User: Which surface of the large ribosomal subunit protein eL27, from Alveolata, does this 81-residue minibinder cover?

Target: MAKFLKYGRVVILLQGRFAGKKAVIVKSSEDGTKDRKFGHVLVAGVERSPKKVTKRMGSKKIQKRTSVKPFIKYVNLNHIMPTRYSVKELCDFKELVKEDKIKNNAKSEVRDTLKKVFVEKYRTINPEEKSASHTKFFFSKLRF

Starting binder: GRRLRKLIELIRDYADFFEEEYGEDEEEVSQFLRIFAKLFRIYGISRDDLEKVDKILEDLNGDELSELARELFRKLREELQ

Model: The site combines strand residues, including the target's I12, G20 and I80 to P82, with loops carrying F4, L14, T83 to Y85 and L142 to F144. All the structures and binding outcomes here are predictions from modeled complexes, not measurements. Each trial mutates the template, meaning the best binder so far.

User: How is the favorability of binding affected by F to M at position 32, K to A at position 38 and Y to N at position 43?

Model: It is predicted to go down. These mutations remove two aromatic rings and a positive charge from the binder's second helix. Neither version is placed reliably on the target, so contacts cannot explain the decline.

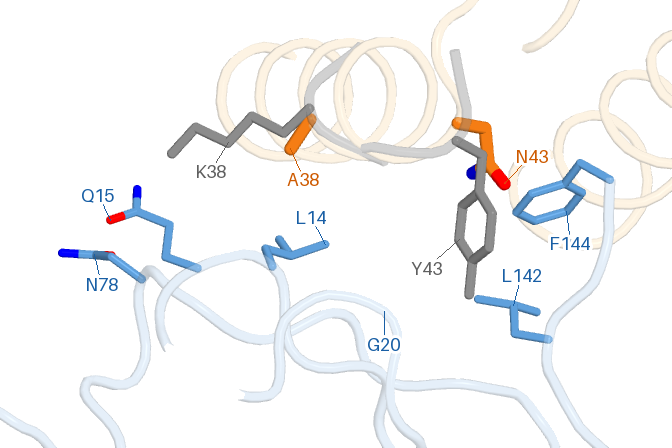
Y to N at position 43 and K to A at position 38 near target L14, G20 and F144, with old side chains gray, new ones orange and target residues blue. The close-ups each come from a single predicted structure, whose polar contacts are dashed; the text follows the consensus of the predictions, so the two can differ.

User: Is E to Y at position 20 likely to hurt the interaction?

Model: Yes, the prediction is that it hurts. An acid in the first helix becomes a bulky aromatic, and the binder's placement stays uncertain.

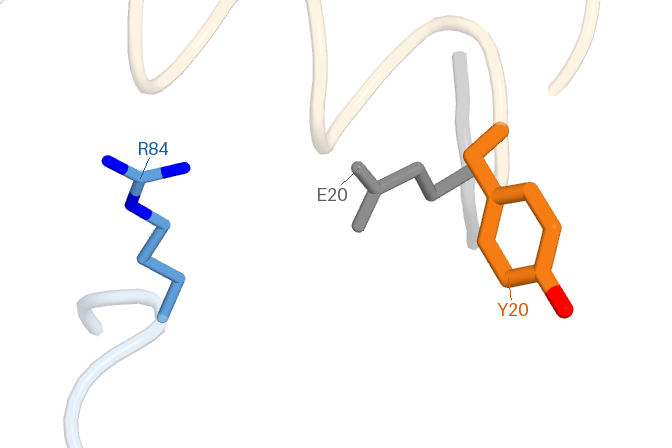
E to Y at position 20, shown with target R84.

User: Would F to A at position 17 be a step backward?

Model: Yes, modeled binding worsens. The first helix loses a large hydrophobic side chain, though there is no dependable complex to show what that costs.

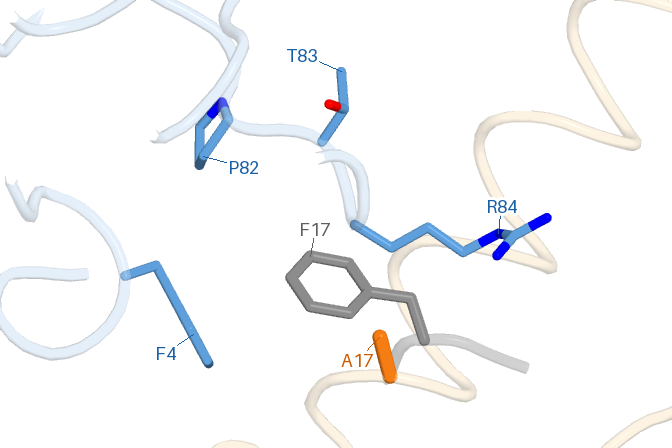
F to A at position 17, with target F4, P82, T83 and R84.

User: What is your best estimate for L to Q at position 7, E to A at position 20 and E to Q at position 28?

Model: They weaken binding, by this estimate. The first helix trades a hydrophobic residue for a polar one, and each helix loses a negative charge. The docking remains too uncertain to say why this fares worse.

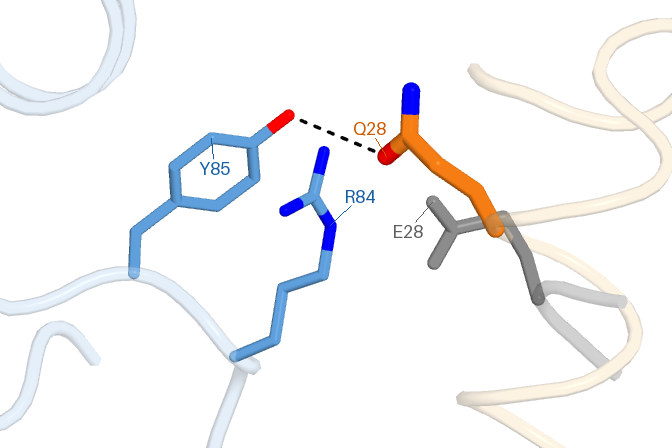
E to Q at position 28 with target R84 and Y85, the old binder laid onto the new pose.

User: Does I to Y at position 45 sacrifice binding strength?

Model: Yes, predicted strength drops. This puts a larger, more polar side chain in the loop after the second helix, again without trustworthy contacts. The starting binder remains the template.

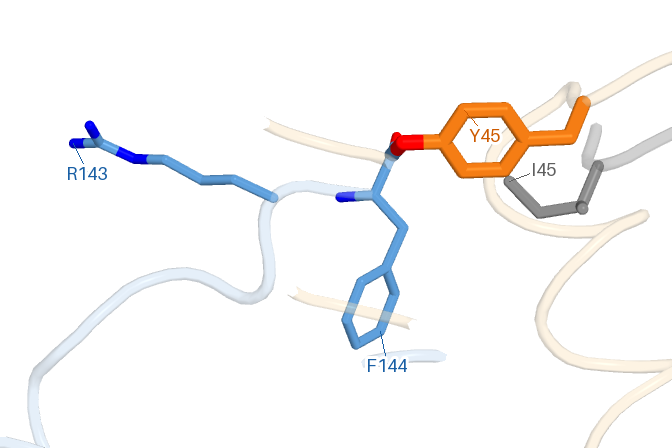
I to Y at position 45, beside target R143 and F144.

User: How does binding respond to L to I at position 7?

Model: Its computed favorability goes up, and this becomes the template. The binder now has a well-defined placement, with I7 in the first helix resting against the target's last residue, F144. Isoleucine is as hydrophobic as leucine but branches closer to the backbone, which may fit that ring better.

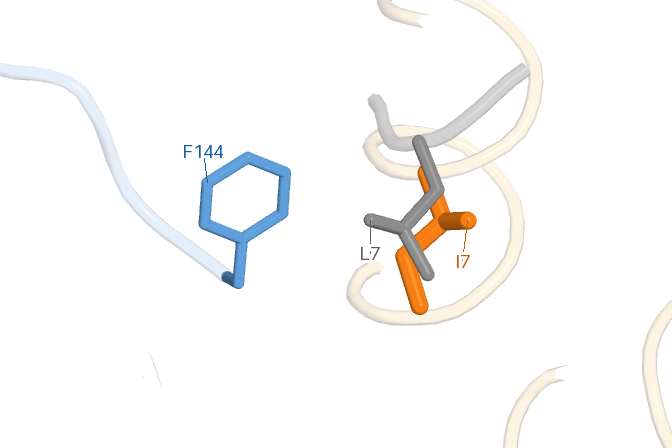
L to I at position 7, next to target F144.

User: Are D to N at position 13 and F to Y at position 17 likely to hurt?

Model: Yes, severely, according to the prediction. In the template, D13 forms a salt bridge and a backbone hydrogen bond with target R84, while F17 lies against target F4, T83 and R84. The variant has no reliable placement. Losing the charge or adding a hydroxyl to a packed ring could each be responsible.

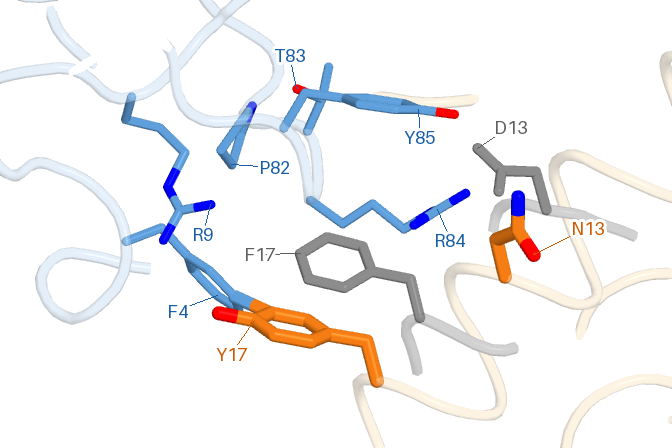
F to Y at position 17 and D to N at position 13, with target F4, T83, R84 and Y85.

User: Would Y to Q at position 14, Y to F at position 43 and I to V at position 45 be a step backward?

Model: Yes, predicted binding worsens. In the first helix, Q14 keeps the hydrogen bond to the backbone of target P82 but loses the tyrosine's contact with M81. F43 still touches target G20, L142 and F144, without the hydrogen bond to the G20 backbone. V45 stays against target F144. Binder Y22 and F40 gain contacts with target M1 and F144, respectively, which apparently do not compensate.

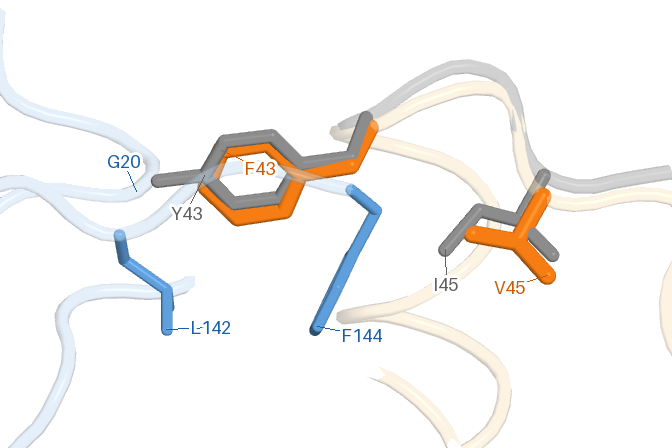
Y to F at position 43 and I to V at position 45, with target G20, L142 and F144.

User: Do E to R at position 21 and Y to E at position 43 strengthen, weaken or preserve binding?

Model: They weaken it greatly, by this estimate, and the binder no longer settles in a clear position. E21, in the first helix, touches target F4 and makes a backbone hydrogen bond with K3. Arginine would bring a like charge near that lysine, while glutamate at 43 would put a charge against the hydrophobic target residues L142 and F144. Either may contribute.

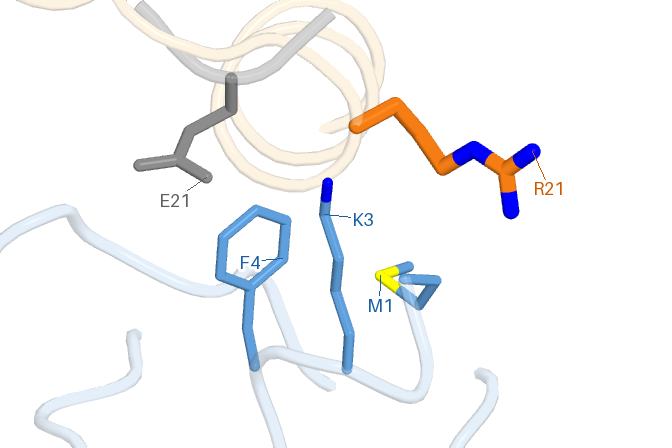
E to R at position 21 with target M1, K3 and F4, the variant laid onto the earlier design's pose.

User: Do F to V at position 32 and I to W at position 42 sacrifice strength?

Model: Yes, the predicted loss is large. In the template's second helix, F32 meets target M1 and P82, and I42 sits against target L14 and A19. The variant cannot be docked with confidence. Valine may be too short to reach, or tryptophan too bulky to fit.

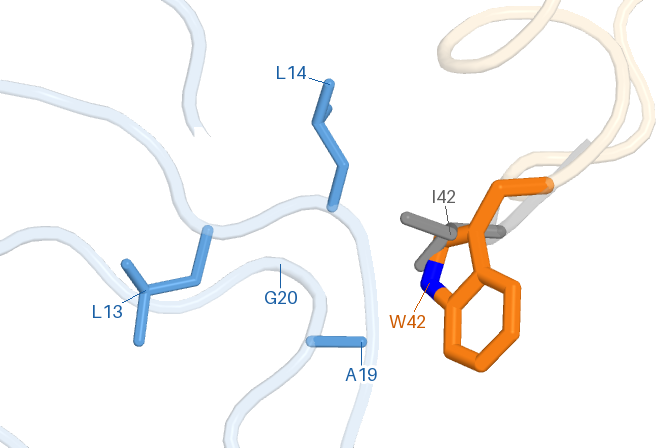
I to W at position 42, among target L13, L14, A19 and G20.

User: How is favorability affected by K to R at position 6 and I to K at position 35?

Model: It rises sharply in the prediction, so both mutations enter the template. I35, in the second helix, has only nonpolar contacts with target M1, L14 and M81. K35 lies along target L14 and N78 and hydrogen bonds to the backbone of L77 and I80. Lysine plausibly suits this spot because its carbon chain covers hydrophobic surface while its amino group reaches backbone carbonyls.

In the first helix, R6 keeps the contact with target F144 and adds R143, despite their like charges. Binder F17 also gains target P82. The trial does not separate the two mutations' contributions.

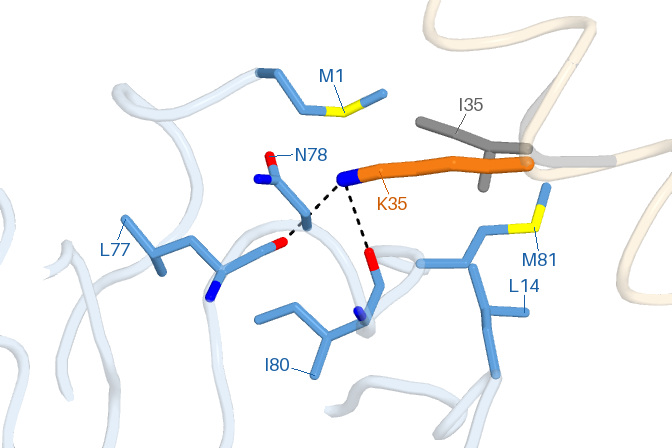
I to K at position 35, with target L14, L77, N78, I80 and M81.

User: Are Y to F at position 22, F to A at position 32 and I to L at position 45 likely to hurt?

Model: Yes, they are expected to. In the loop between the helices, F22 keeps target F4 and adds M1, while L45 retains target F144. But A32 only grazes target M81, which the phenylalanine covers. Binder F18 picks up M81, yet Y14 loses its packing against target P82 and T83, and D16 its salt bridge with target R84. This suggests a looser fit along that stretch.

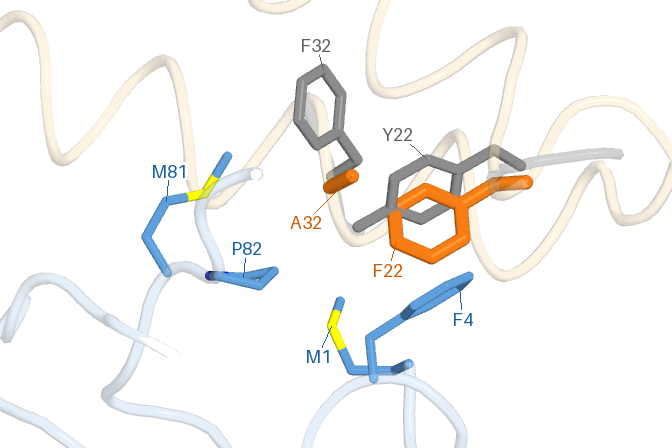
Y to F at position 22 and F to A at position 32, with target M1, F4, M81 and P82.

User: Would R to K at position 3, I to N at position 7 and Y to E at position 22 be a step backward?

Model: Yes, modeled binding is far worse, with no dependable placement. In the template, R3 and I7 both touch target F144, R3 also hydrogen bonds to its backbone, and Y22 leans on target F4. Putting polar or charged groups against both target rings may be costly, as may losing the arginine.

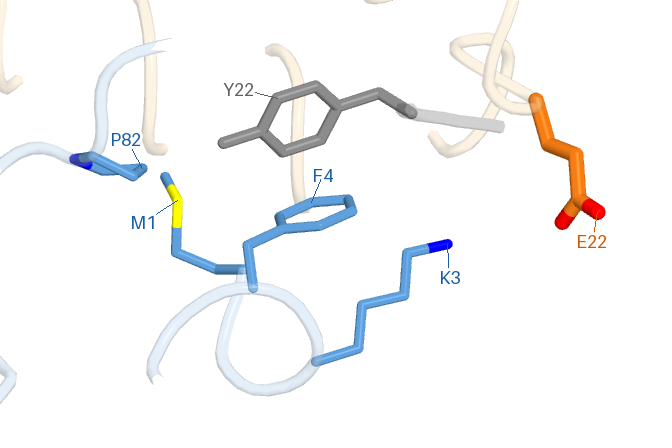
Y to E at position 22 with target M1, K3, F4 and P82, the variant laid onto the earlier design's pose.

User: What is your estimate for D to I at position 16, F to L at position 36 and Y to F at position 43?

Model: They strengthen binding, by this estimate, and all three join the template. In the first helix, I16 replaces a salt bridge to target R84 with nonpolar contact, and binder E20 loses its bridge to R84 too. L36, in the second helix, preserves the contact with target M81. F43 keeps target G20, L142 and F144 but gives up the hydrogen bond to G20.

Those polar interactions therefore seem dispensable here. Y to F at position 43 also appears in an earlier losing combination, so its own effect is unresolved.

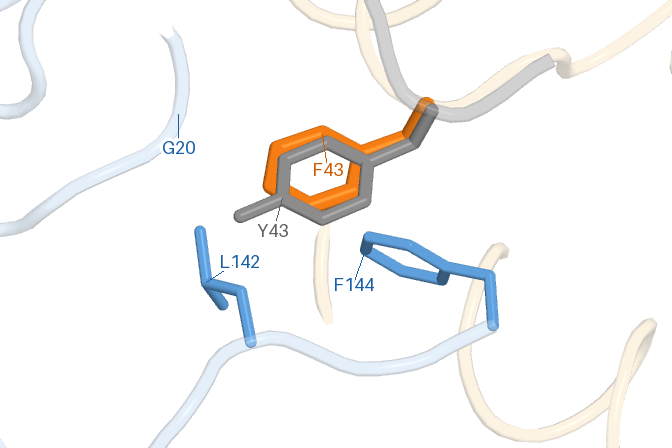
Y to F at position 43, with target G20, L142 and F144.

User: Do L to F at position 10, E to N at position 21 and L to N at position 39 sacrifice strength?

Model: Yes, a great deal, in the prediction. F10, in the first helix, adds target I12 and L142 to its contact with F144, and N21 stays against target F4. In the second helix, N39 keeps target L14 but loses I12. Nearby, binder K38 loses target L14, and F43 shifts from target G20 toward I12 and L14. The larger ring may crowd the interface, or asparagine may sit poorly on this hydrophobic strand.

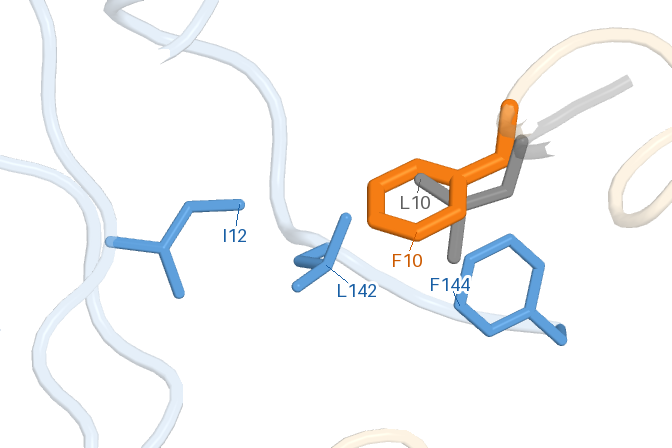
L to F at position 10, with target I12, L142 and F144.

User: How is binding affected by Y to Q at position 14 and F to Q at position 32?

Model: Predicted favorability goes down, so the template stands. Q14 still touches target M81 and hydrogen bonds to the P82 backbone, but lacks the ring's packing against P82 and T83. Q32 moves from target M81 to P82. Binder L39 and F40 gain contacts, while R3 loses its hydrogen bond to target F144 and I42 leaves target A19. Both trials with Q14 fare worse, hinting that the ring matters, though neither isolates it.

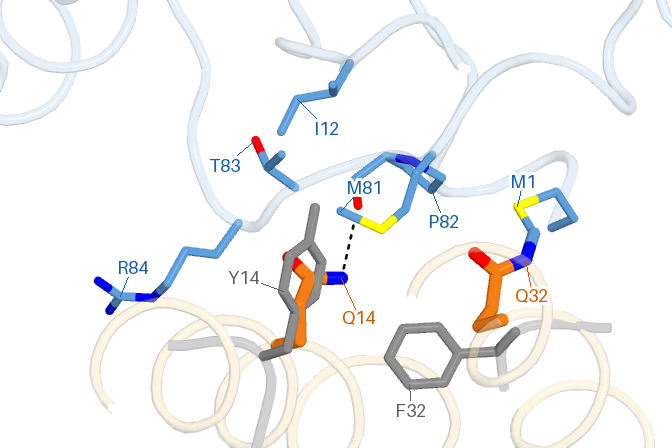
Y to Q at position 14 and F to Q at position 32, with target M81, P82, T83 and R84.

User: Which design is best overall, and what does this target want?

Model: The best is the current template, with a confidently modeled interface and far better predicted binding than the start. It carries R6, I7, I16, K35, L36 and F43.

Final binder: GRRLRRIIELIRDYAIFFEEEYGEDEEEVSQFLRKLAKLFRIFGISRDDLEKVDKILEDLNGDELSELARELFRKLREELQ

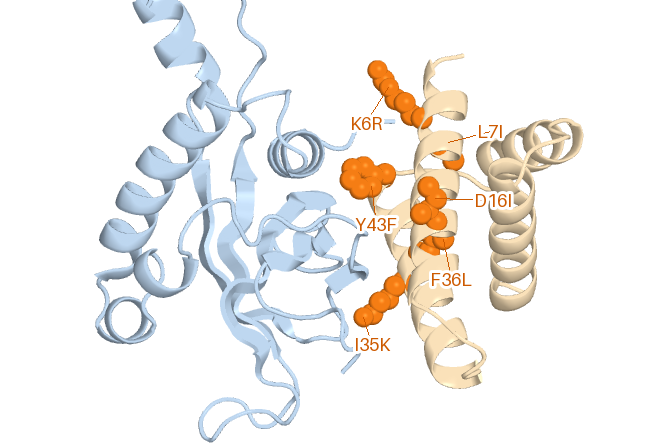
The final complex, with the target pale blue, the binder pale orange and side chains that differ from the start as orange spheres.

The predictions favor surrounding target F144 with the binder's hydrophobic I7, L10, F43 and I45, alongside R3 and R6. They favor aliphatic L39 and I42 against target L14, and lysine at 35 to reach the target backbone at L77 and I80. Along target M81 to R84, they favor aromatic Y14, F17 and F32, nonpolar I16 and L36, and an acid at 13 to pair with R84. Binder F17, E21 and Y22 cover target F4.

The predictions argue against polar replacements at binder positions 7 and 39, asparagine or glutamate at 43, replacing the rings at 14, 17 and 32, and extra bulk at 10 and 42. Most of these preferences come from combined mutations and remain tentative; isoleucine at 7 is the only gain isolated on its own.